# Side-chain swaps in a minibinder against a bacterial synthase

The starting design was a 91-residue minibinder that laid part of its β-sheet against bacterial 2-succinyl-6-hydroxy-2,4-cyclohexadiene-1-carboxylate synthase. Every structure here was generated by a model, and every effect on binding was predicted from those structures rather than measured.

The target: MSQNRDGQPLIVYLPGIDGLGALANQFLSEAETRFSITQLHYPGHSRLTLEELADGCVSALPEKKQSGIIWLGDSFGAAIALSIARRHPQVTQGVILAGGFSKAPSPFKLLTTARLWDSCPGKWRKQVVRRSLNRLARKNPAKIQKNSIDEILSNGHLEEVPWRLRLLAAFDMRQEIQRIETPVLYLGGEEDGQVDTHEESRYFRENCPLCRTFLFPGCGHAVLLERPSECLEVIELFVPIAKRAAA

The starting binder: MSKKLIVDKESLASIDDESSEEHRSQYDDESLEKILENSTFELPKAKAKSGKYSYYLDVEDKNGRTRYIKVSLKQALKVAKELGYEIEVVD

The predicted pose of the binder on its target:
């Protein structure tokens, strides 16, 4: 909560599709010792569009903290972060995309997954959650903590998951990316099974005016879970870039 | 103005131990040399959780596009000597 103590920008973490960031607890715990960082959650029972989610994330912060923000978007949250940077440039000082993309990576796979979620009996929910998390962190599944699954089942808005998957299936920011005026950091896993991170990192490098990229060897989609300390190292390099660009 | 590469004494003493995280690199020496041949670059530093330093190059290609490349301490020392960096060894 001390974002202004030494002139450091506030980092705002935007969760993945579970709306909680249940896989990012270790990353956030370590990040709090090094950065001014806060976490947002998405509301349940709302079926908000990406634009409404983006506007709501800004409104959720106290008005005096609505400037100098670096948005850290985790997967689904990366789509939100990009939308915020376009819709609210005055509050945005930088964007960090963890497992991010400029458009839907596999729209048919996302729609199919949404239908499977719609059809899932409640008694199978835990196994579906477990299988989904293992696929996302497939290079390092042992890093998934037991309490993350319980947290998603207890506090997650799982009824929103099929809706959010459909939002992603329609997601395409490729006509807007060059209009993002703040620095962008792209963090991806070289072995991400959901996103072609080699193609996406190249796209951001070629189309964002102020961009840095880093791809983690031996890492899948859940980069903040699989490489928490290394993500923090690269974020530490990036923050001064975002700070200087704002001046 | 003076450019420094900070190196902790323990990492320098173990520089030939390829199993340590601080001695790992993204590219072998030949590949890195090819990347840097037509690029400009800086040696920013980052601090690992254990208090040791990790090293990255901030590399700009001929088209002005930038990326970070993780380098080993050996690679960082080579680049630092070529760029005229002062090496400062700390406890």
């Amino acid at each position: 909560m001390s974002q202004n103590r030494d002139g450091q920008p506030l980092i705002v973490y935007l969760p993945g599709i579970d709306g909680l960031g249940a896989l990012a607890n270790q990353f956030l715990s370590e990040a709090e010792t090094r950065f001014s960082i806060t976490q947002l959650h998405y509301p349940g029972h709302s079926r908000l569009t990406l634009e409404e989610l983006a506007d709501g994330c800004v409104s959720a912060l106290p008005e005096k903290k609505q400037s100098g923000i670096i948005w850290l978007g985790d997967s689904f949250g990366a789509a939100i972060a990009l939308s915020i940077a376009r819709r609210h440039p005055q509050v945005t000082q930088g964007v960090i995309l963890a497992g991010g993309f400029s458009k839907a990576p596999s729209p048919f796979k996302l729609l199919t997954t949404a239908r499977l979620w719609d059809s899932c009996p409640g008694k199978w929910r835990k196994q579906v959650v477990r299988r989904s998390l293992n696929r996302l962190a497939r290079k390092n599944p042992a890093k998934i903590q037991k309490n993350s699954i319980d947290e998603i089942l207890s506090n997650g808005h799982l009824e929103e998951v099929p809706w959010r998957l459909r939002l992603l299936a329609a997601f395409d920011m490729r006509q807007e990316i060059q209009r993002i005026e703040t620095p962008v950091l792209y963090l991806g896993g070289e072995e991400d099974g959901q996103v072609d991170t080699h193609e996406e990192s190249r796209y951001f490098r070629e189309n964002c005016p102020l961009c840095r990229t880093f791809l983690f060897p031996g890492c899948g989609h859940a980069v903040l879970l699989e490489r928490p300390s290394e993500c923090l190292e690269v974020i530490e390099l990036f923050v001064p870039i975002a700070k200087r660009a704002a001046a | 103005m003076s450019k420094k590469l900070i190196v902790d004494k323990e990492s320098l003493a173990s520089i030939d131990d390829e199993s340590s995280e601080e001695h790992r690199s993204q590219y072998d020496d030949e590949s890195l040399e090819k990347i840097l041949e037509n690029s400009t670059f800086e040696l920013p530093k980052a601090k690992a959780k254990s208090g040791k330093y990790s090293y990255y190059l901030d590399v700009e290609d001929k088209n002005g596009r930038t990326r970070y490349i993780k380098v080993s301490l050996k690679q960082a020392l080579k680049v630092a000597k070529e760029l005229g960096y002062e090496i400062e060894v700390v406890d």

The binder's fourth strand paired with a target strand through a backbone hydrogen bond from Y68 to target T213. Binder residues P44, A46, Y56 and Y68 gathered around L237 on a neighbouring target helix. Salt bridges joined binder K49 to target E30, binder D58 to target R212, and binder K70 to target E230.

Each round was compared with the baseline, the best design up to that point. All swaps were in the binder, and residues with three-digit numbers always belong to the target.

## Round 1: Y68F

On the fourth strand, Y68 rested against L185, R212, V234 and L237. With its hydroxyl removed, the design was predicted to bind better, and it became the baseline.

F68 kept those neighbours and the backbone bond to T213, and also reached F238 and I241. This largely nonpolar patch probably suited a plain ring better than one with a hydroxyl, which is costly to bury without a partner.

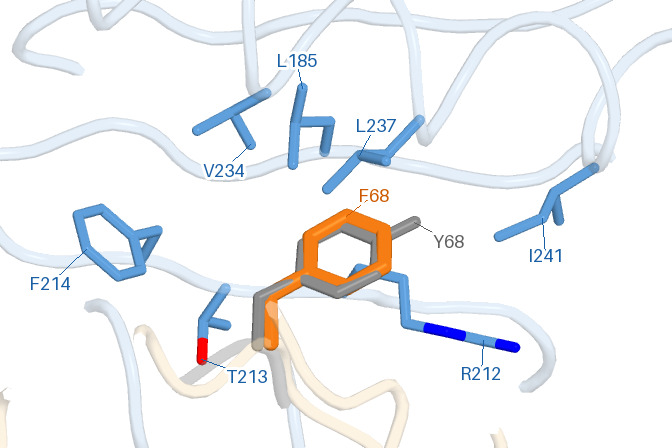
Y68F among target L185, R212, V234, L237 and I241, with the old side chain in gray, the new one in orange and target residues in blue. Dashes in these pictures mark polar contacts in a single prediction; only those that persist from model to model count as bonds in the text.

## Round 2: R65Q/T66I

On the same strand, R65 lay against E206, while T66 hydrogen-bonded to R212 and the backbone of C211. Predicted affinity was higher with the two swaps, and both were carried forward.

Q65 now touched R205, and I66 leaned on R212 without threonine's hydrogen bonds. Elsewhere, A46 reached E236, K70 added a salt bridge to E233, and binder E21 no longer sat near the like charge of E230. Isoleucine may have suited the hydrocarbon stem of R212, although neither swap was tested alone.

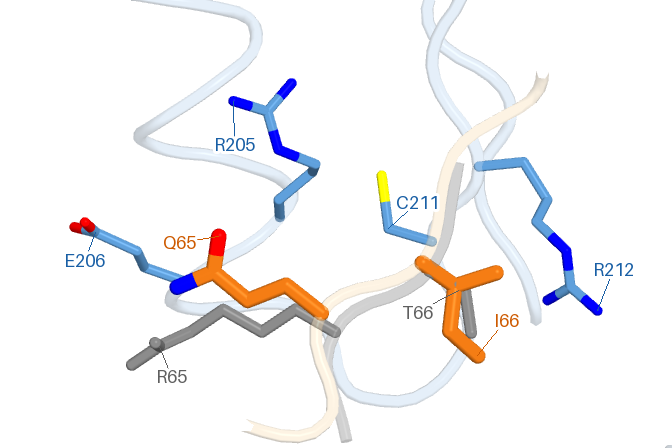
R65Q and T66I beside target R205, E206, C211 and R212.

## Round 3: K47N/R67W

K47, on the second strand, made backbone hydrogen bonds with target R34 and E236, while R67 only grazed R205 and T213. This variant was expected to be a much weaker binder, so the baseline stood.

N47 touched E233 and E236 but lacked those bonds, and W67 lay against R205. A46 lost its hold on the target helix, suggesting that the second strand had loosened.

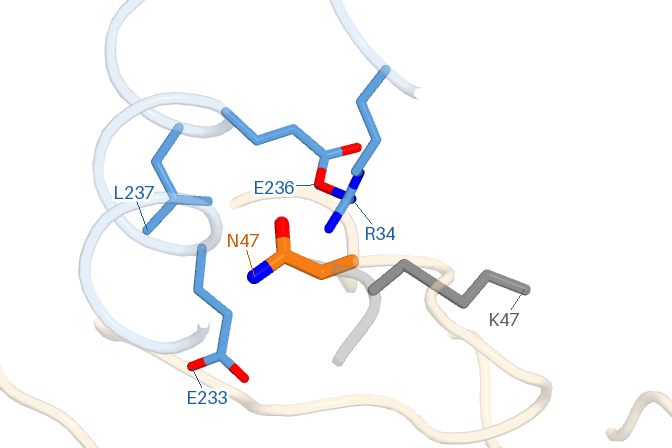
K47N with target R34, E233, E236 and L237.

## Round 4: S54R/F68L

S54, on the third strand, hydrogen-bonded to E233, and F68 covered the nonpolar patch. Together the swaps were predicted to destabilize the complex greatly, and they were dropped.

R54 touched E233 without forming a salt bridge. L68 retained only R212, losing even the backbone bond to T213. Leucine was plausibly too small to span the patch, though the bulky arginine may have shared the blame.

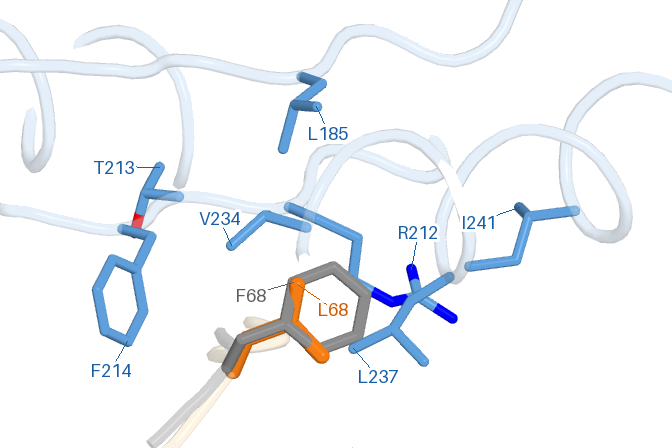
F68L facing target L185, R212, T213, V234, L237 and I241.

## Round 5: A46K/F68W

The small A46 nestled against E233, E236 and L237, sharing that last neighbour with F68. Predicted binding was far weaker, and neither swap was kept.

W68 preserved the phenylalanine's contacts and added F238. K46, however, found no lasting partner, and P44 and K47 lost their contacts too. That pattern hinted that lysine did not fit where alanine had, but it did not clear the tryptophan.

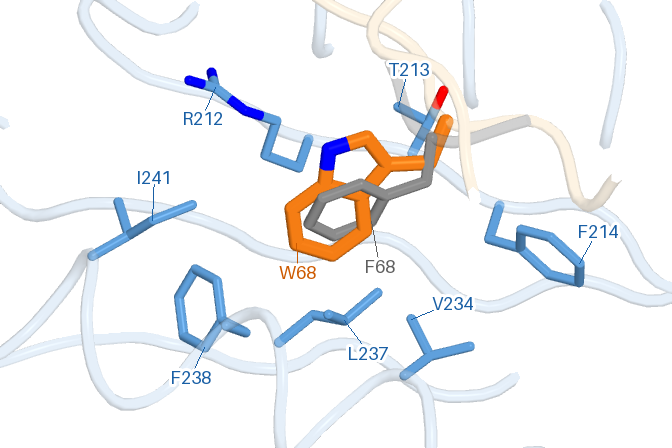
F68W near target R212, V234, L237, F238 and I241.

## Round 6: K49R

From a loop, K49 formed a salt bridge with target E30 and touched S229. Although the swap conserved the charge, the design was predicted to bind worse and was set aside.

R49 still touched S229, but the salt bridge was gone. Apparently the shape of the charged group mattered as well as its sign.

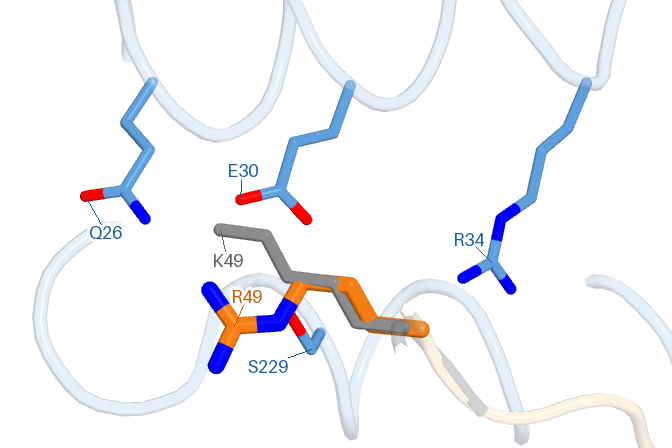
K49R with target Q26, E30, R34 and S229.

## Round 7: Y56W/R67M

Y56, on the third strand, pressed against F214, E233, V234 and L237 and hydrogen-bonded to E233. R67 hardly met the target. Predicted affinity was much lower, leaving the baseline unchanged.

The variant could not be placed reliably on the target, so there were no new contacts to read. Given how much Y56 touched, a poorly fitting tryptophan was the likelier cause.

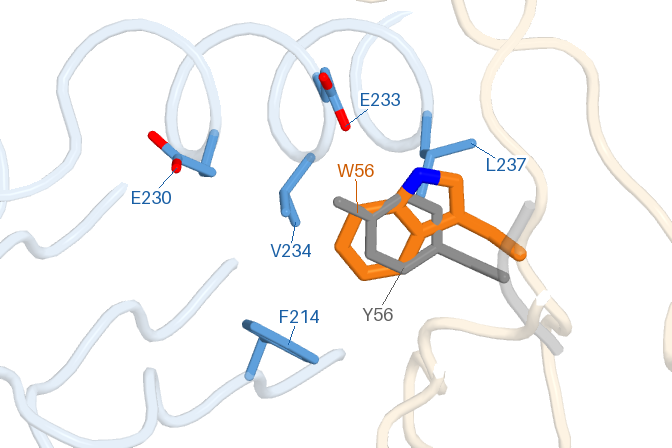
Y56W and target F214, E230, E233, V234 and L237.

## Round 8: I66V/F68Y

I66 leaned on R212, and F68 extended across the patch to I241. Trimming the first and restoring the hydroxyl on the second made predicted binding far weaker, so the pair was discarded.

V66 still touched R212, but Y68 missed I241 and A46 lost E236. The direction agreed with the first round, and the larger effect may have reflected an added cost from the shorter valine.

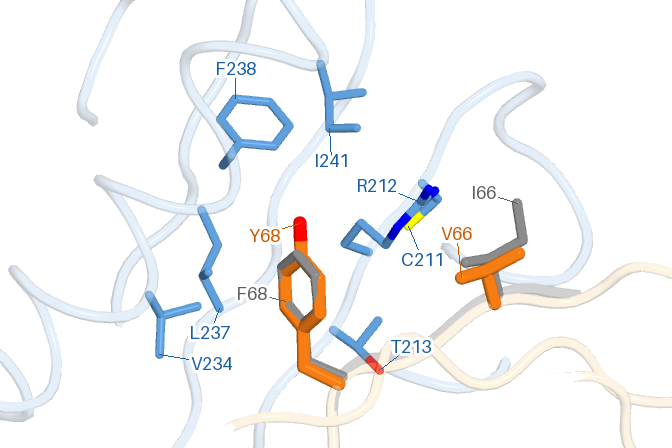
I66V and F68Y with target C211, R212, T213, V234, L237 and I241.

## Round 9: K47R

The hydrogen bonds from K47 to target R34 and E236 were backbone contacts, and arginine offered the same charge. The swap was predicted to destabilize the complex severely and was not retained.

R47 kept the bond to target R34 but lost E236, as did A46. K70 lost its salt bridges, and binder E21 ended up near E230 and E233. The larger side chain may have shifted how the whole binder sat.

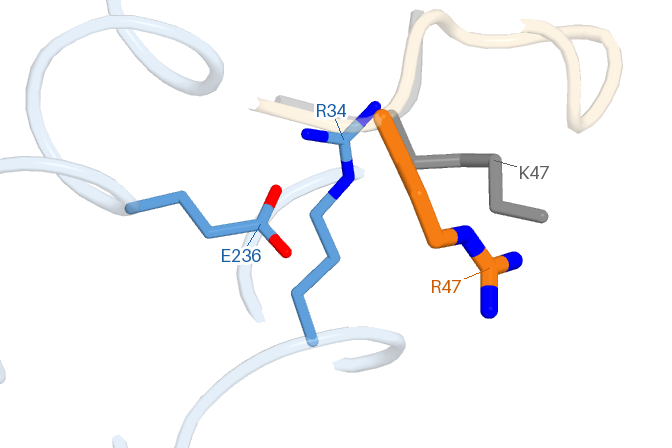
K47R beside target R34 and E236.

## Round 10: Q26M/K49E

Both positions lay in binder loops, where Q26 brushed F214 and L215 and K49 paired with target E30. The result was expected to be a far weaker binder, and the baseline held.

M26 settled against F214, while E49 put a negative charge near target E30. K70 also lost its bridge to E230. Turning an attraction into a repulsion was the simplest explanation, though methionine's share was unknown.

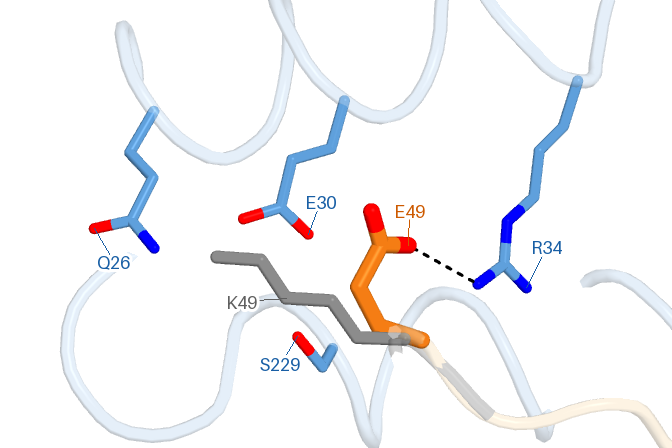
K49E near target Q26, E30, R34 and S229.

## Round 11: L12I/K47R

L12, in the binder's first helix, had no persistent contact with the target, whereas K47 had its backbone bonds to target R34 and E236. This design was predicted to bind much worse and was dropped.

I12 stayed out of the interface. As in round 9, R47 and A46 lost E236, and binder E21 approached the acidic helix. Since K47R had been very costly alone, it probably sufficed to explain this result.

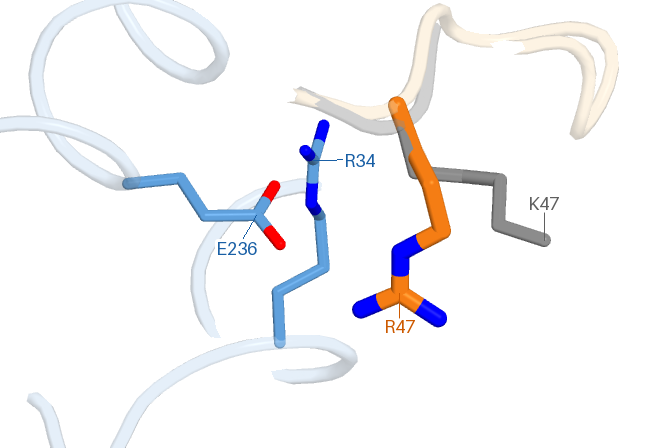
K47R, from the L12I/K47R variant, with target R34 and E236.

## Round 12: Y56L

Y56 combined packing against F214, V234 and L237 with a hydrogen bond to E233. With leucine in its place, predicted affinity was far lower, so tyrosine stayed.

No dependable bound arrangement emerged. Leucine is hydrophobic but has neither the flat ring nor the hydroxyl, and the site seemed to need one or both.

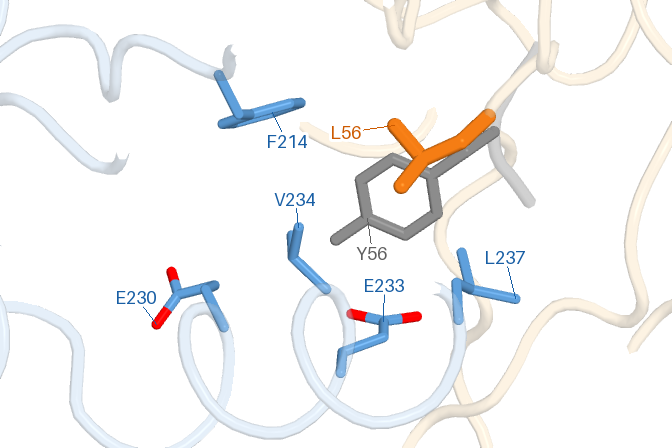
Y56L with target F214, E230, E233, V234 and L237.

## Round 13: K49S/I66P

K49 bridged to target E30, and I66 rested on R212. The two swaps gave weaker predicted binding and were left behind.

S49 only skimmed the target and made no salt bridge, while P66 maintained contact with R212. Either the missing charge or proline's poor fit to β-strand geometry could have been responsible.

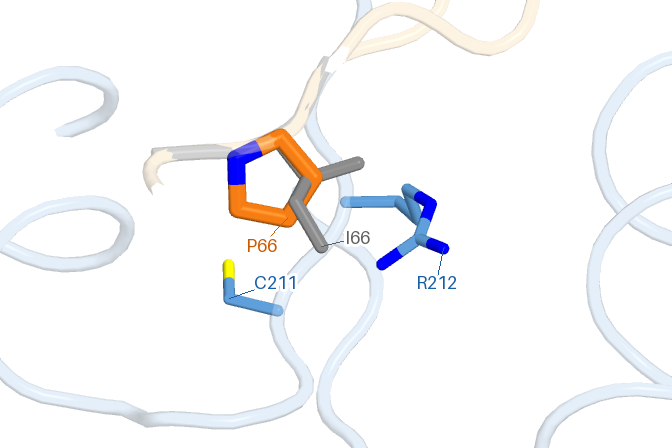
I66P beside target C211 and R212.

## Round 14: Q26I/S54N

Binder Q26 lay at the fringe, near F214 and L215, and S54 hydrogen-bonded to E233. The variant was expected to be a weaker binder and did not replace the baseline.

Locally, little looked amiss: I26 met F214, and N54 kept the hydrogen bond. But Y56 lost V234, and K70 lost its bridges to E230 and E233. Those indirect losses probably outweighed the added packing.

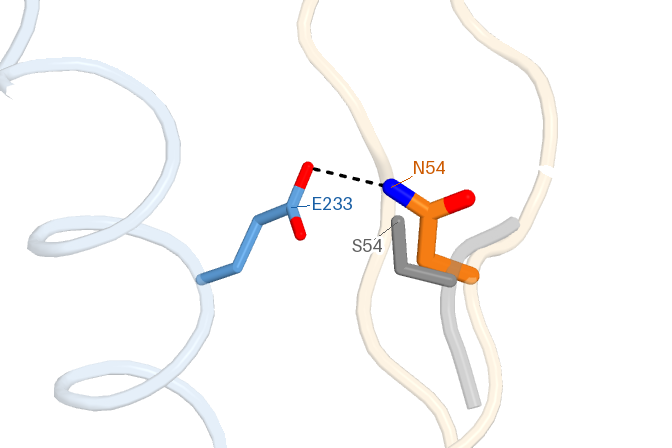
S54N next to target E233.

## Round 15: D58V/K70L

D58 formed a salt bridge with R212, while K70 lay along F214 and paired with E230 and E233. Making both nonpolar was predicted to destabilize the complex greatly, and both charges were kept.

The modelling gave no trustworthy placement for this variant. Neither new side chain could form a salt bridge, a likely cause, but their separate costs remained unknown.

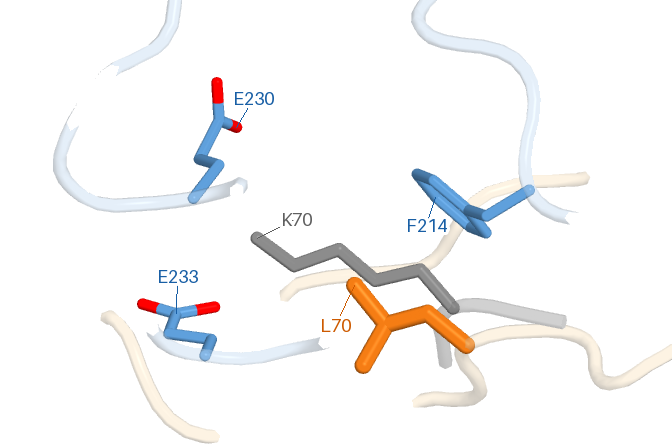
K70L laid onto the baseline's pose, with target F214, E230 and E233.

## Round 16: K70N

Here K70 was changed alone, at its station beside F214, E230 and E233. The design was predicted to bind far worse, so the baseline remained.

N70 still touched F214 but made no salt bridges, and K47's backbone bonds disappeared as well. A long, positive side chain seemed important for engaging this acidic stretch of helix.

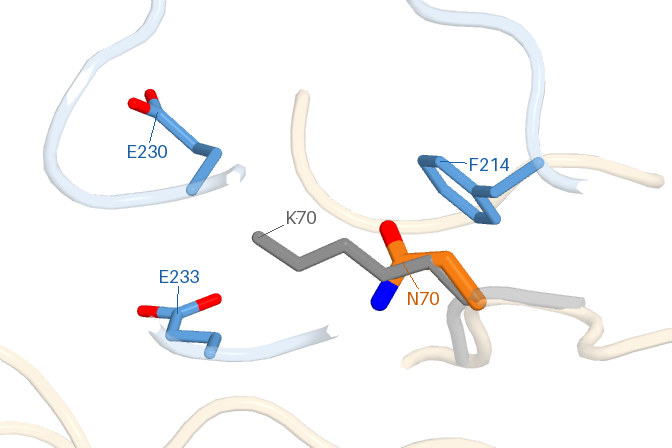
K70N with target F214, E230 and E233.

## Round 17: P44L/S54V

P44, on the second strand, touched L237, and S54 offered its hydroxyl to E233. Predicted binding was stronger, and this pair entered the baseline.

L44 remained against L237, V54 traded the hydrogen bond for packing against E233, and binder Q26 gained contact with F214. Both new residues generally suit strands better than those they replaced, so a steadier sheet may have helped alongside the nonpolar contact. The credit could not be divided between them.

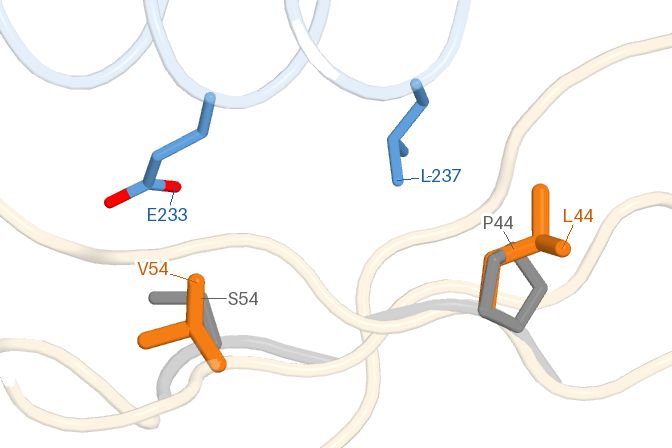
P44L and S54V against target E233 and L237.

## Round 18: K45Y/V54K

K45 made only glancing contact with E236 and L237, and V54 sat against E233. Predicted affinity was much lower, and the swaps were not adopted.

Y45 stayed marginal, while K54 gained a salt bridge to E233. Meanwhile A46 lost E236, K49 lost S229, and Q65 lost a hydrogen bond to R205. A long side chain at 54 may have disturbed the fit, as was possible in round 4, though each case involved a second swap.

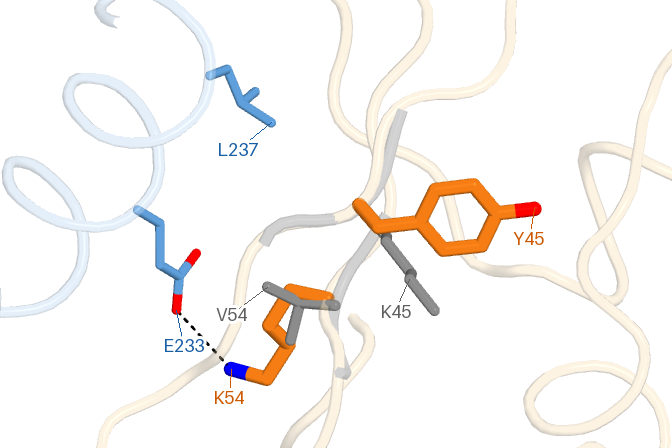
K45Y and V54K with target E233 and L237.

## The design carrying P44L/S54V/R65Q/T66I/Y68F

The baseline from round 17 was the best overall. Its interface was modelled with confidence, and it was expected to be a much stronger binder than the starting design.

Its sequence: MSKKLIVDKESLASIDDESSEEHRSQYDDESLEKILENSTFELLKAKAKSGKYVYYLDVEDKNGQIRFIKVSLKQALKVAKELGYEIEVVD

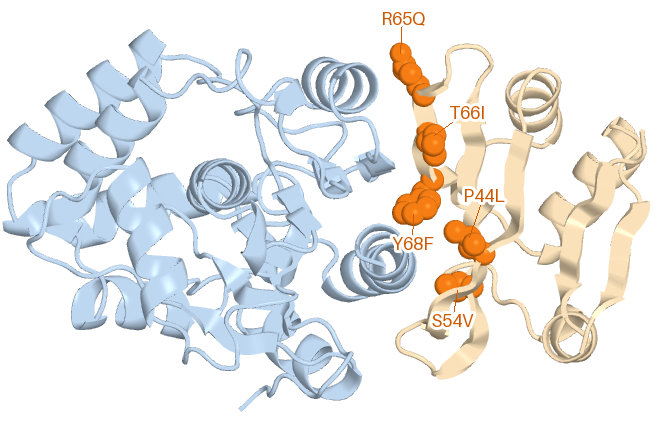
The whole final complex, with the target in pale blue, the binder in pale orange and side chains that differ from the start as orange spheres.

## What this target wants from a binder

The predictions favored an aromatic centre. Binder F68 covered L185, V234, L237 and I241 while its backbone paired with T213, and Y56 combined ring packing with a hydrogen bond to E233. Phenylalanine beat tyrosine at 68, and variants with leucine or tryptophan at either position fared poorly, mostly alongside other swaps.

Around that centre, they favored nonpolar side chains on the binder's strands: a small alanine at 46, leucine at 44, valine at 54 and isoleucine at 66, with a neutral glutamine at 65. The last four arrived in pairs, so their individual value was less certain.

At the rim, they favored lysine at 49 facing target E30, lysine at 70 facing E233, and lysine at 47, where backbone bonds reached target R34 and E236. Aspartate at 58, opposite R212, also appeared worth keeping. They argued against removing or reversing these charges, against treating arginine as interchangeable with lysine, and, more tentatively, against long side chains at 46 or 54, even one that gained a salt bridge.